The target is the crossover junction endodeoxyribonuclease RuvC from a Myxococcales bacterium.

Target sequence: MTQSQPQPIRVLGIDPGSRRLGWAMVQCGRPPQRLDSGVLTAKASKPVAQRLGILLGELERLLAAHDPDVLAIGQAFVYKNPKTALVIGQARGIPLALCAARDMQIYEYQPSVIKQTVVGSGRATKEQMRRMVQLQFELSTLPLEDEADALAVALTYAIGAARPVASKDEMTDSRSYYLAVTEAAKRRGGKRR

Starting binder: MPEGIRIMLALYREFQQAMTLRERQEAQQILLRALDAGDRSEQHFAEMRELIRAVAERKARRR

The predicted pose of the binder on its target:
Amino acid sequence: MTQSQPQPIRVLGIDPGSRRLGWAMVQCGRPPQRLDSGVLTAKASKPVAQRLGILLGELERLLAAHDPDVLAIGQAFVYKNPKTALVIGQARGIPLALCAARDMQIYEYQPSVIKQTVVGSGRATKEQMRRMVQLQFELSTLPLEDEADALAVALTYAIGAARPVASKDEMTDSRSYYLAVTEAAKRRGGKRR
Amino acid sequence: MPEGIRIMLALYREFQQAMTLRERQEAQQILLRALDAGDRSEQHFAEMRELIRAVAERKARRR
Repeated sequence: MTQSQPQPIRVLGIDPGSRRLGWAMVQCGRPPQRLDSGVLTAKASKPVAQRLGILLGELERLLAAHDPDVLAIGQAFVYKNPKTALVIGQARGIPLALCAARDMQIYEYQPSVIKQTVVGSGRATKEQMRRMVQLQFELSTLPLEDEADALAVALTYAIGAARPVASKDEMTDSRSYYLAVTEAAKRRGGKRR
Repeated sequence: MPEGIRIMLALYREFQQAMTLRERQEAQQILLRALDAGDRSEQHFAEMRELIRAVAERKARRR
């Protein structure tokens, strides 16, 4: 008899940048829940090796604290500036190596896919992304740009992992929920948060 | 967050797995417009309600 409940999948979202690395820990589910998020920063005045070492230490701390199952990371941009491409590639290598060493599943997403999944348009602006991320995770403040991008990458995985299941039980529950919620909205009784 | 937007979000979350890609994109754009409208989001709530009703009815007919 298989009555065990699978543990919710925990995904680490990463948006690597030249000076800043956005990160997000998201628990998959209905809805996906933000566990924690932020931006790791290393001073631009430090040599690249020192910046990578800081990122390594901080990411090891986050991995130990949250023990995620999946890494979702944005694909590297095609940059015309070779120096920028090199530095971003070096920064990307840190989460890839750490997560691979932990035998985590790793998923990479193109920016247009992330935008289409989270905002509904591959041409979404950065402000639209930040606002939709804030809304979907019910954040009290507008997330920082790099933080929002990391949350969006994690959400792209989480939405894809929650694949539709054509089930009569699910359809019946969804229809009942729809009716209940729309009746509550008609009343507009000033309910709690 | 205004109550109407919270309800639209709850509807979107409940039905997003049953939505086609186009429907999901439309629902997301409705949410963005509702955020821009603030206190005047009533029309956008009606838009979301109609979209969700269509999704729910379509899925029910497959049975």

All structures and binding outcomes here are computed predictions, not measurements.

Problem: In the first round, the claim is that L35E would impair recognition of the target. True?

Solution: True, recognition is predicted to suffer. L35, in the binder's second helix, rests against target L135, and with glutamate no reliable complex emerges. A charge probably suits this hydrophobic spot poorly. The starting binder remains the parent sequence.

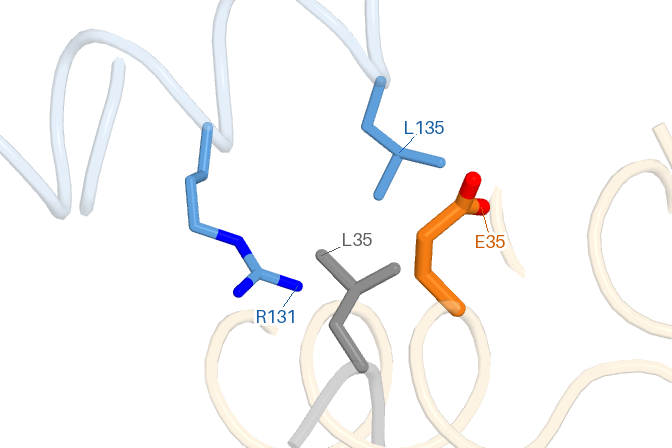
L35E near target R131 and L135, with the old side chain gray, the new one orange and target residues blue. Only one of the repeated predictions is pictured each time, with dashes for its possible hydrogen bonds; the description keeps to bonds found in a majority of the models.

Problem: Determine whether L11F/D36N retains, exceeds or falls short of the parent sequence's predicted binding.

Solution: It roughly retains it. The pose moves, binder position 11 loses target Y178 and V181, and the salt bridge from position 36 to target R131 becomes a hydrogen bond. New packing of binder L31 against target M132 may compensate. Neither substitution is kept.

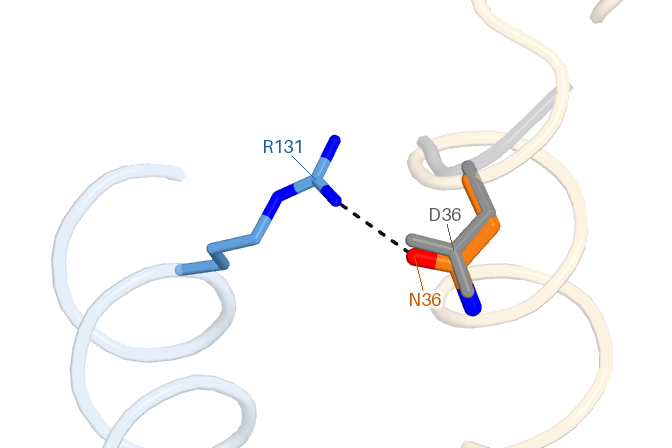
D36N beside target R131, with the old binder superposed.

Problem: Hypothetically, would M1N make binding worse or better?

Solution: Neither, by prediction. The binder's first residue lets go of target L135, while binder E3 gains a salt bridge to target R188. The methionine seems dispensable, but the parent sequence stands.

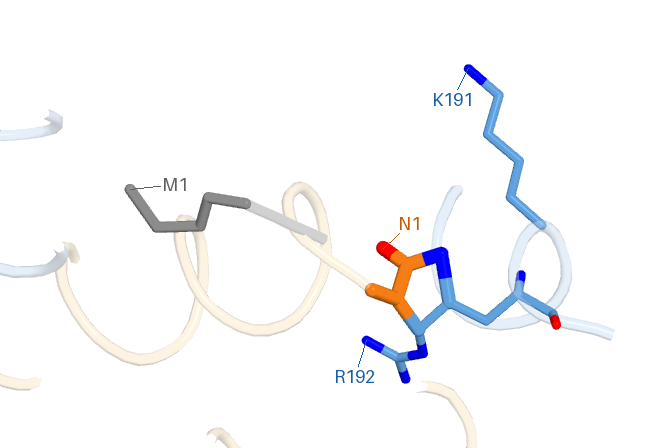
M1N near target K191 and R192, with the old binder superposed.

Problem: Q17D would impair recognition. True?

Solution: Not true; predicted recognition improves. Q17, in the binder's first helix, hydrogen-bonds to target R30 and the backbone of target A162. In a shifted pose, aspartate instead forms a salt bridge with R30, a charge pairing that may contribute to the gain. Q17D enters the parent sequence.

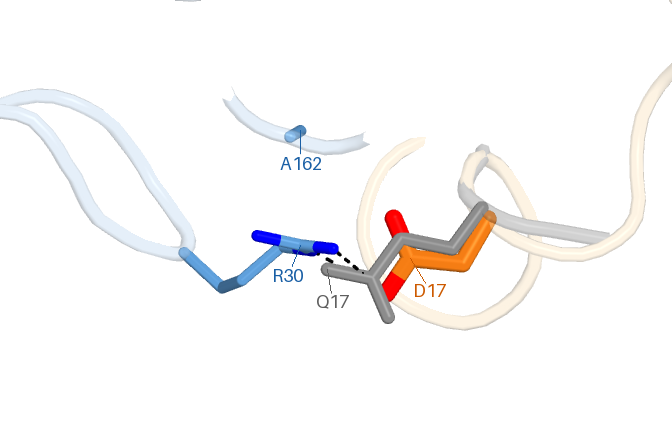
Q17D with target R30 and A162, with the old binder superposed.

Problem: Does M19D/Q25W retain, exceed or fall short of the parent sequence's modelled binding?

Solution: It falls short, yielding no trustworthy pose. Binder loop residue M19 has no stable partner, whereas Q25, in the second helix, lies against target G120. Tryptophan may be too bulky there, though the new aspartate could also be responsible. Both are discarded.

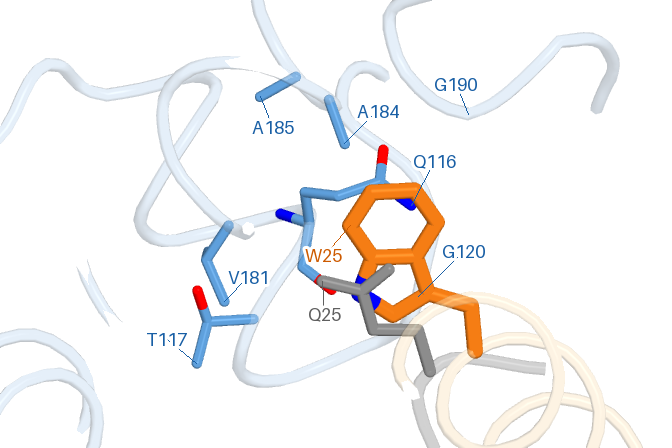
Q25W among target residues including Q116, T117 and G120.

Problem: Would D17V/M19Q/R24Q/Q25Y make binding worse or better?

Solution: Much worse, by prediction, and no dependable complex forms. The set removes the charge facing target R30, replaces the arginine lying against target I159 and puts a large ring by target G120. No substitution can be blamed alone, and none is kept.

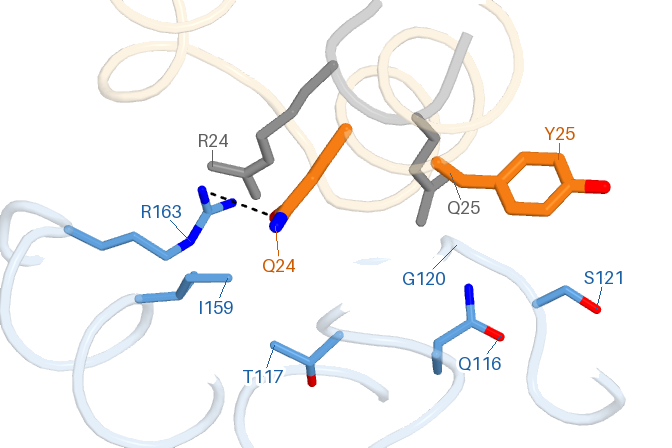
Q25Y and R24Q near target Q116, G120, I159 and R163.

Problem: Y12L/D36E would impair recognition. True?

Solution: Not true; predicted recognition improves greatly. Binder position 12 only grazes target Q136, before and after. The longer acid at position 36 trades a salt bridge with target R131 for a hydrogen bond to target Q128. The pose adjusts, and binder Q28 gains a hydrogen bond to target Q136 while losing one to the backbone of target V118. The credit cannot be divided, and both substitutions join the parent sequence.

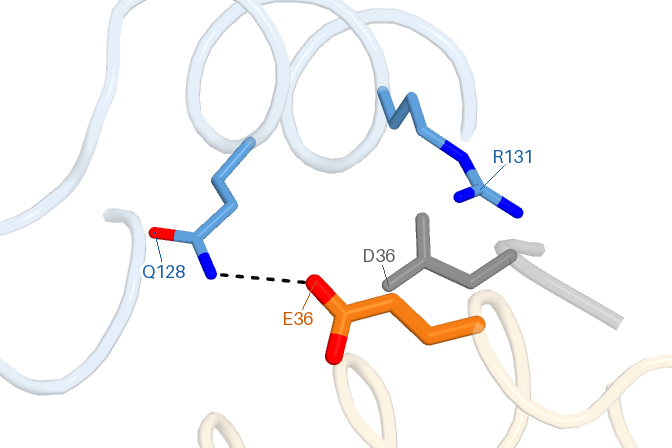
D36E with target Q128 and R131.

Problem: Determine whether D17G retains, exceeds or falls short of the parent sequence's predicted binding.

Solution: It retains it, approximately. Glycine gives up the salt bridge to target R30 and merely brushes target P164. That bridge therefore seems inessential in this background, and may not fully explain the earlier gain from Q17D. D17 stays.

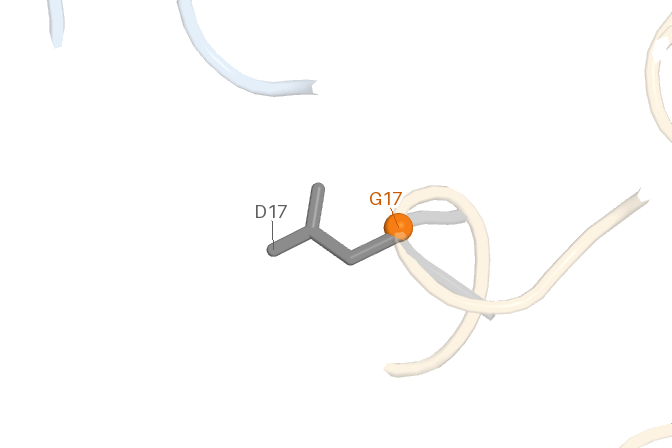
D17G with the old binder superposed and no target residue close enough to draw.

Problem: Hypothetically, would E36R make binding worse or better?

Solution: Far worse, in the model. The hydrogen bond to target Q128 disappears, the pose moves, and the backbone of binder L35 loses its hydrogen bond to target R131. Repulsion between the new arginine and R131 is a plausible cause. E36 stays.

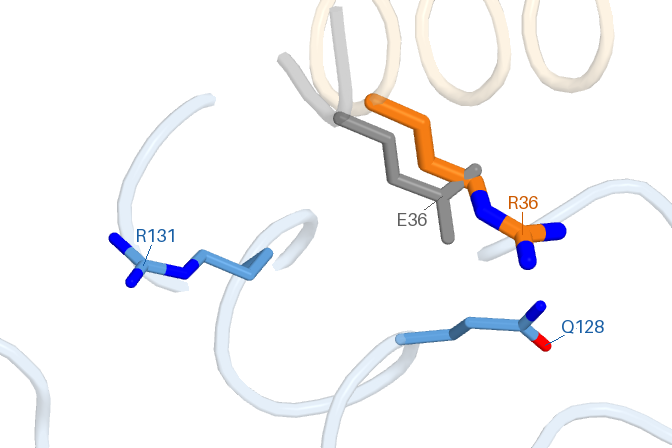
E36R with target Q128 and R131.

Problem: R22H would impair recognition. True?

Solution: Not true; predicted recognition holds about steady. At this position in the binder's second helix, neither side chain makes lasting contact with the target. The parent sequence is unchanged.

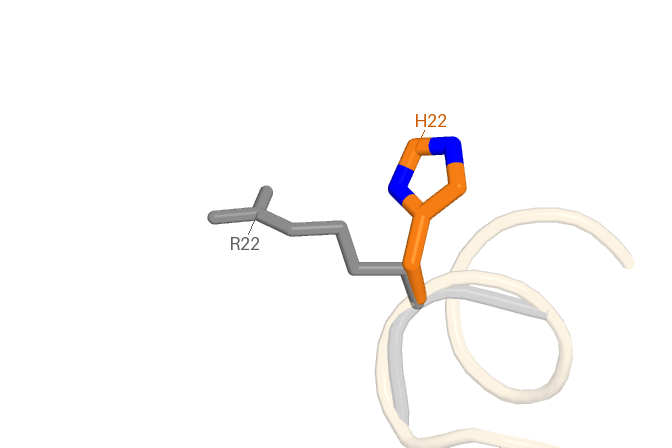
R22H with the old binder superposed and no target residue close enough to draw.

Problem: Does L9F retain, exceed or fall short of the parent sequence's computed binding?

Solution: It falls short. Leucine in the binder's first helix meets target L135, and phenylalanine reaches target Q136 too. Although binder Q25 and Q28 gain contacts, Q28, L31 and L35 lose links to target Q136, M132 and R131, respectively. The larger ring may unsettle the neighbouring helix. L9 stays.

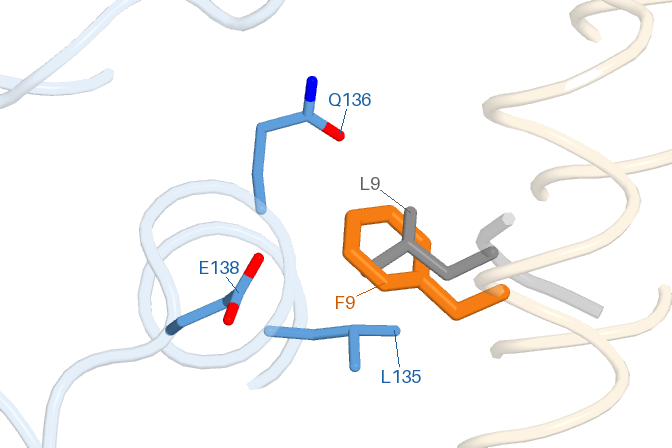
L9F against target L135, Q136 and E138.

Problem: Would Q25H make binding worse or better?

Solution: Neither, by prediction. Histidine keeps the packing against target Q116 and G120 and adds a hydrogen bond to Q116. Losses elsewhere, including binder L31's contact with target M132, may offset this. It is not adopted.

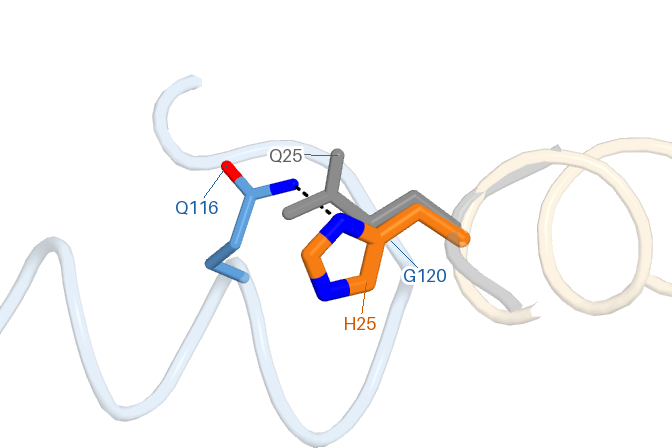
Q25H with target Q116 and G120, with the old binder superposed.

Problem: L21Y would impair recognition. True?

Solution: Not true; modelled recognition is little changed. L21, early in the binder's second helix, has no consistent partner, and tyrosine only skims target Q116 in a shifted pose. The parent sequence keeps leucine.

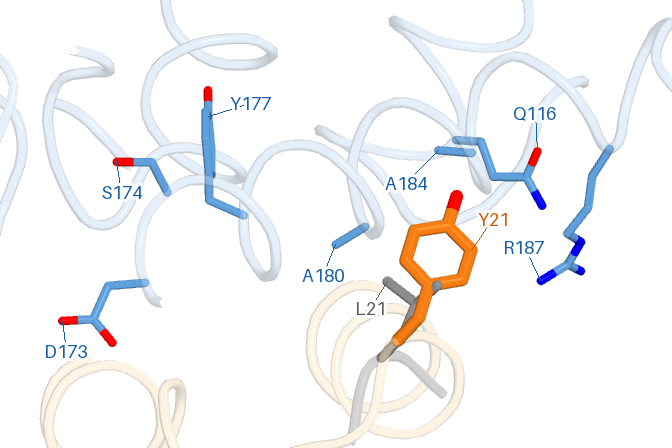
L21Y near target residues including Q116 and Y177.

Problem: Determine whether L21V/L35I retains, exceeds or falls short of the parent sequence's predicted binding.

Solution: It roughly retains it. Binder V21 stays clear of the target. I35 packs against target R131 and L135 as leucine does, but lacks the backbone hydrogen bond to R131. The pair is not carried forward.

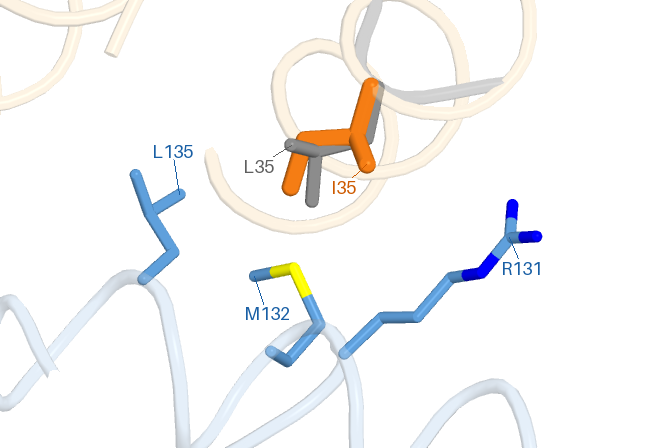
L35I with target R131, M132 and L135, with the old binder superposed.

Problem: Hypothetically, would R13H/Q16L/R24S/Q25R make binding worse or better?

Solution: Better, by prediction. Binder H13 gives up arginine's salt bridge to target E138, but lies against target P31 and P32 and hydrogen-bonds to target Q136. As the pose shifts, binder R6 pairs with E138 instead. Binder L16 settles against target I159 and A162, a nonpolar patch that plausibly suits it better than glutamine, while S24 largely releases I159. Binder R25 adds a hydrogen bond to target Q116. Their separate effects are unknown, and all enter the parent sequence.

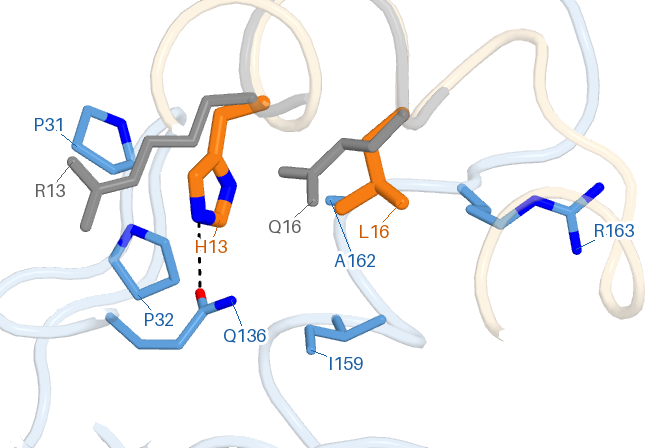
R13H and Q16L near target P31, P32, Q136, I159 and A162, with the old binder superposed.

Problem: R62A would impair recognition. True?

Solution: Not true; predicted recognition stays level. Near the end of the binder's third helix, neither residue holds on to the target. R62 stays.

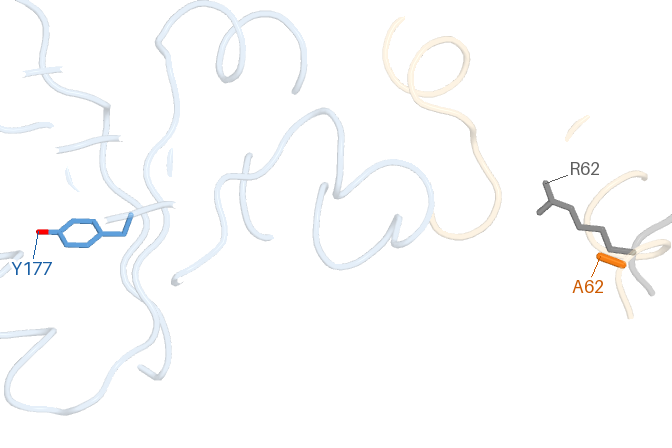
R62A near target Y177.

Problem: Does L35I retain, exceed or fall short of the parent sequence's modelled binding?

Solution: It exceeds it. Isoleucine keeps the packing and backbone hydrogen bond with target R131 but leaves target L135. The pose shifts: binder L16 trades target A162 for R30, binder R6 loses its salt bridge, and binder K59 moves away from the like-charged target R30. That relief may help, though the contacts give no clear explanation. The earlier neutral result came with L21V and a different parent sequence, so context seems to matter. L35I is kept.

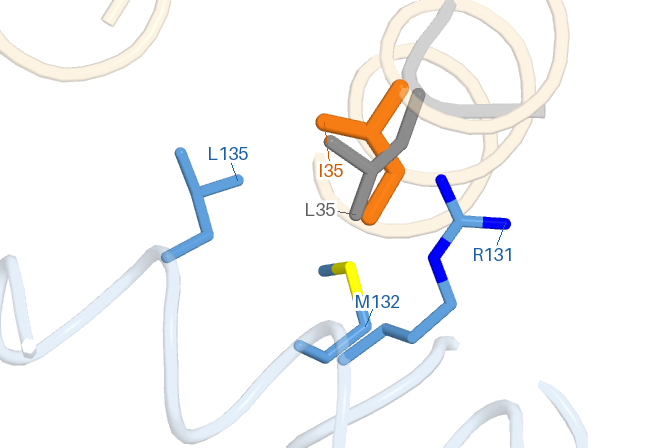
L35I with target R131, M132 and L135.

The best design carries Y12L/R13H/Q16L/Q17D/R24S/Q25R/L35I/D36E and is predicted, with a confidently modelled interface, to bind far better than the starting binder.

Final binder: MPEGIRIMLALLHEFLDAMTLRESREAQQILLRAIEAGDRSEQHFAEMRELIRAVAERKARRR

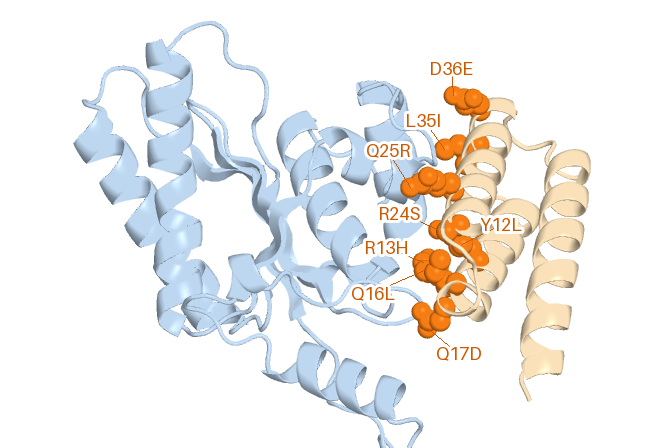
The final complex, with the target pale blue, the binder pale orange and substituted side chains as orange spheres.

The predictions favor a binder whose first two helices cover the target helix bearing Q128, R131, M132, L135 and Q136. Aliphatic side chains at binder positions 5, 9, 31, 32 and 35 supply packing, with glutamate at 36 reaching target Q128. Binder Q28 and Q29 hydrogen-bond to the backbone of target T117 and V119, and a polar donor at 25 meets target Q116. Toward target R30, P31, P32 and I159, the favored combination is histidine at 13, leucine at 16 and aspartate at 17, although glycine is tolerated at 17.

The predictions disfavor glutamate at binder position 35, arginine at 36 and phenylalanine at 9. Large aromatics at 25 are also suspect, though they appear only alongside other substitutions.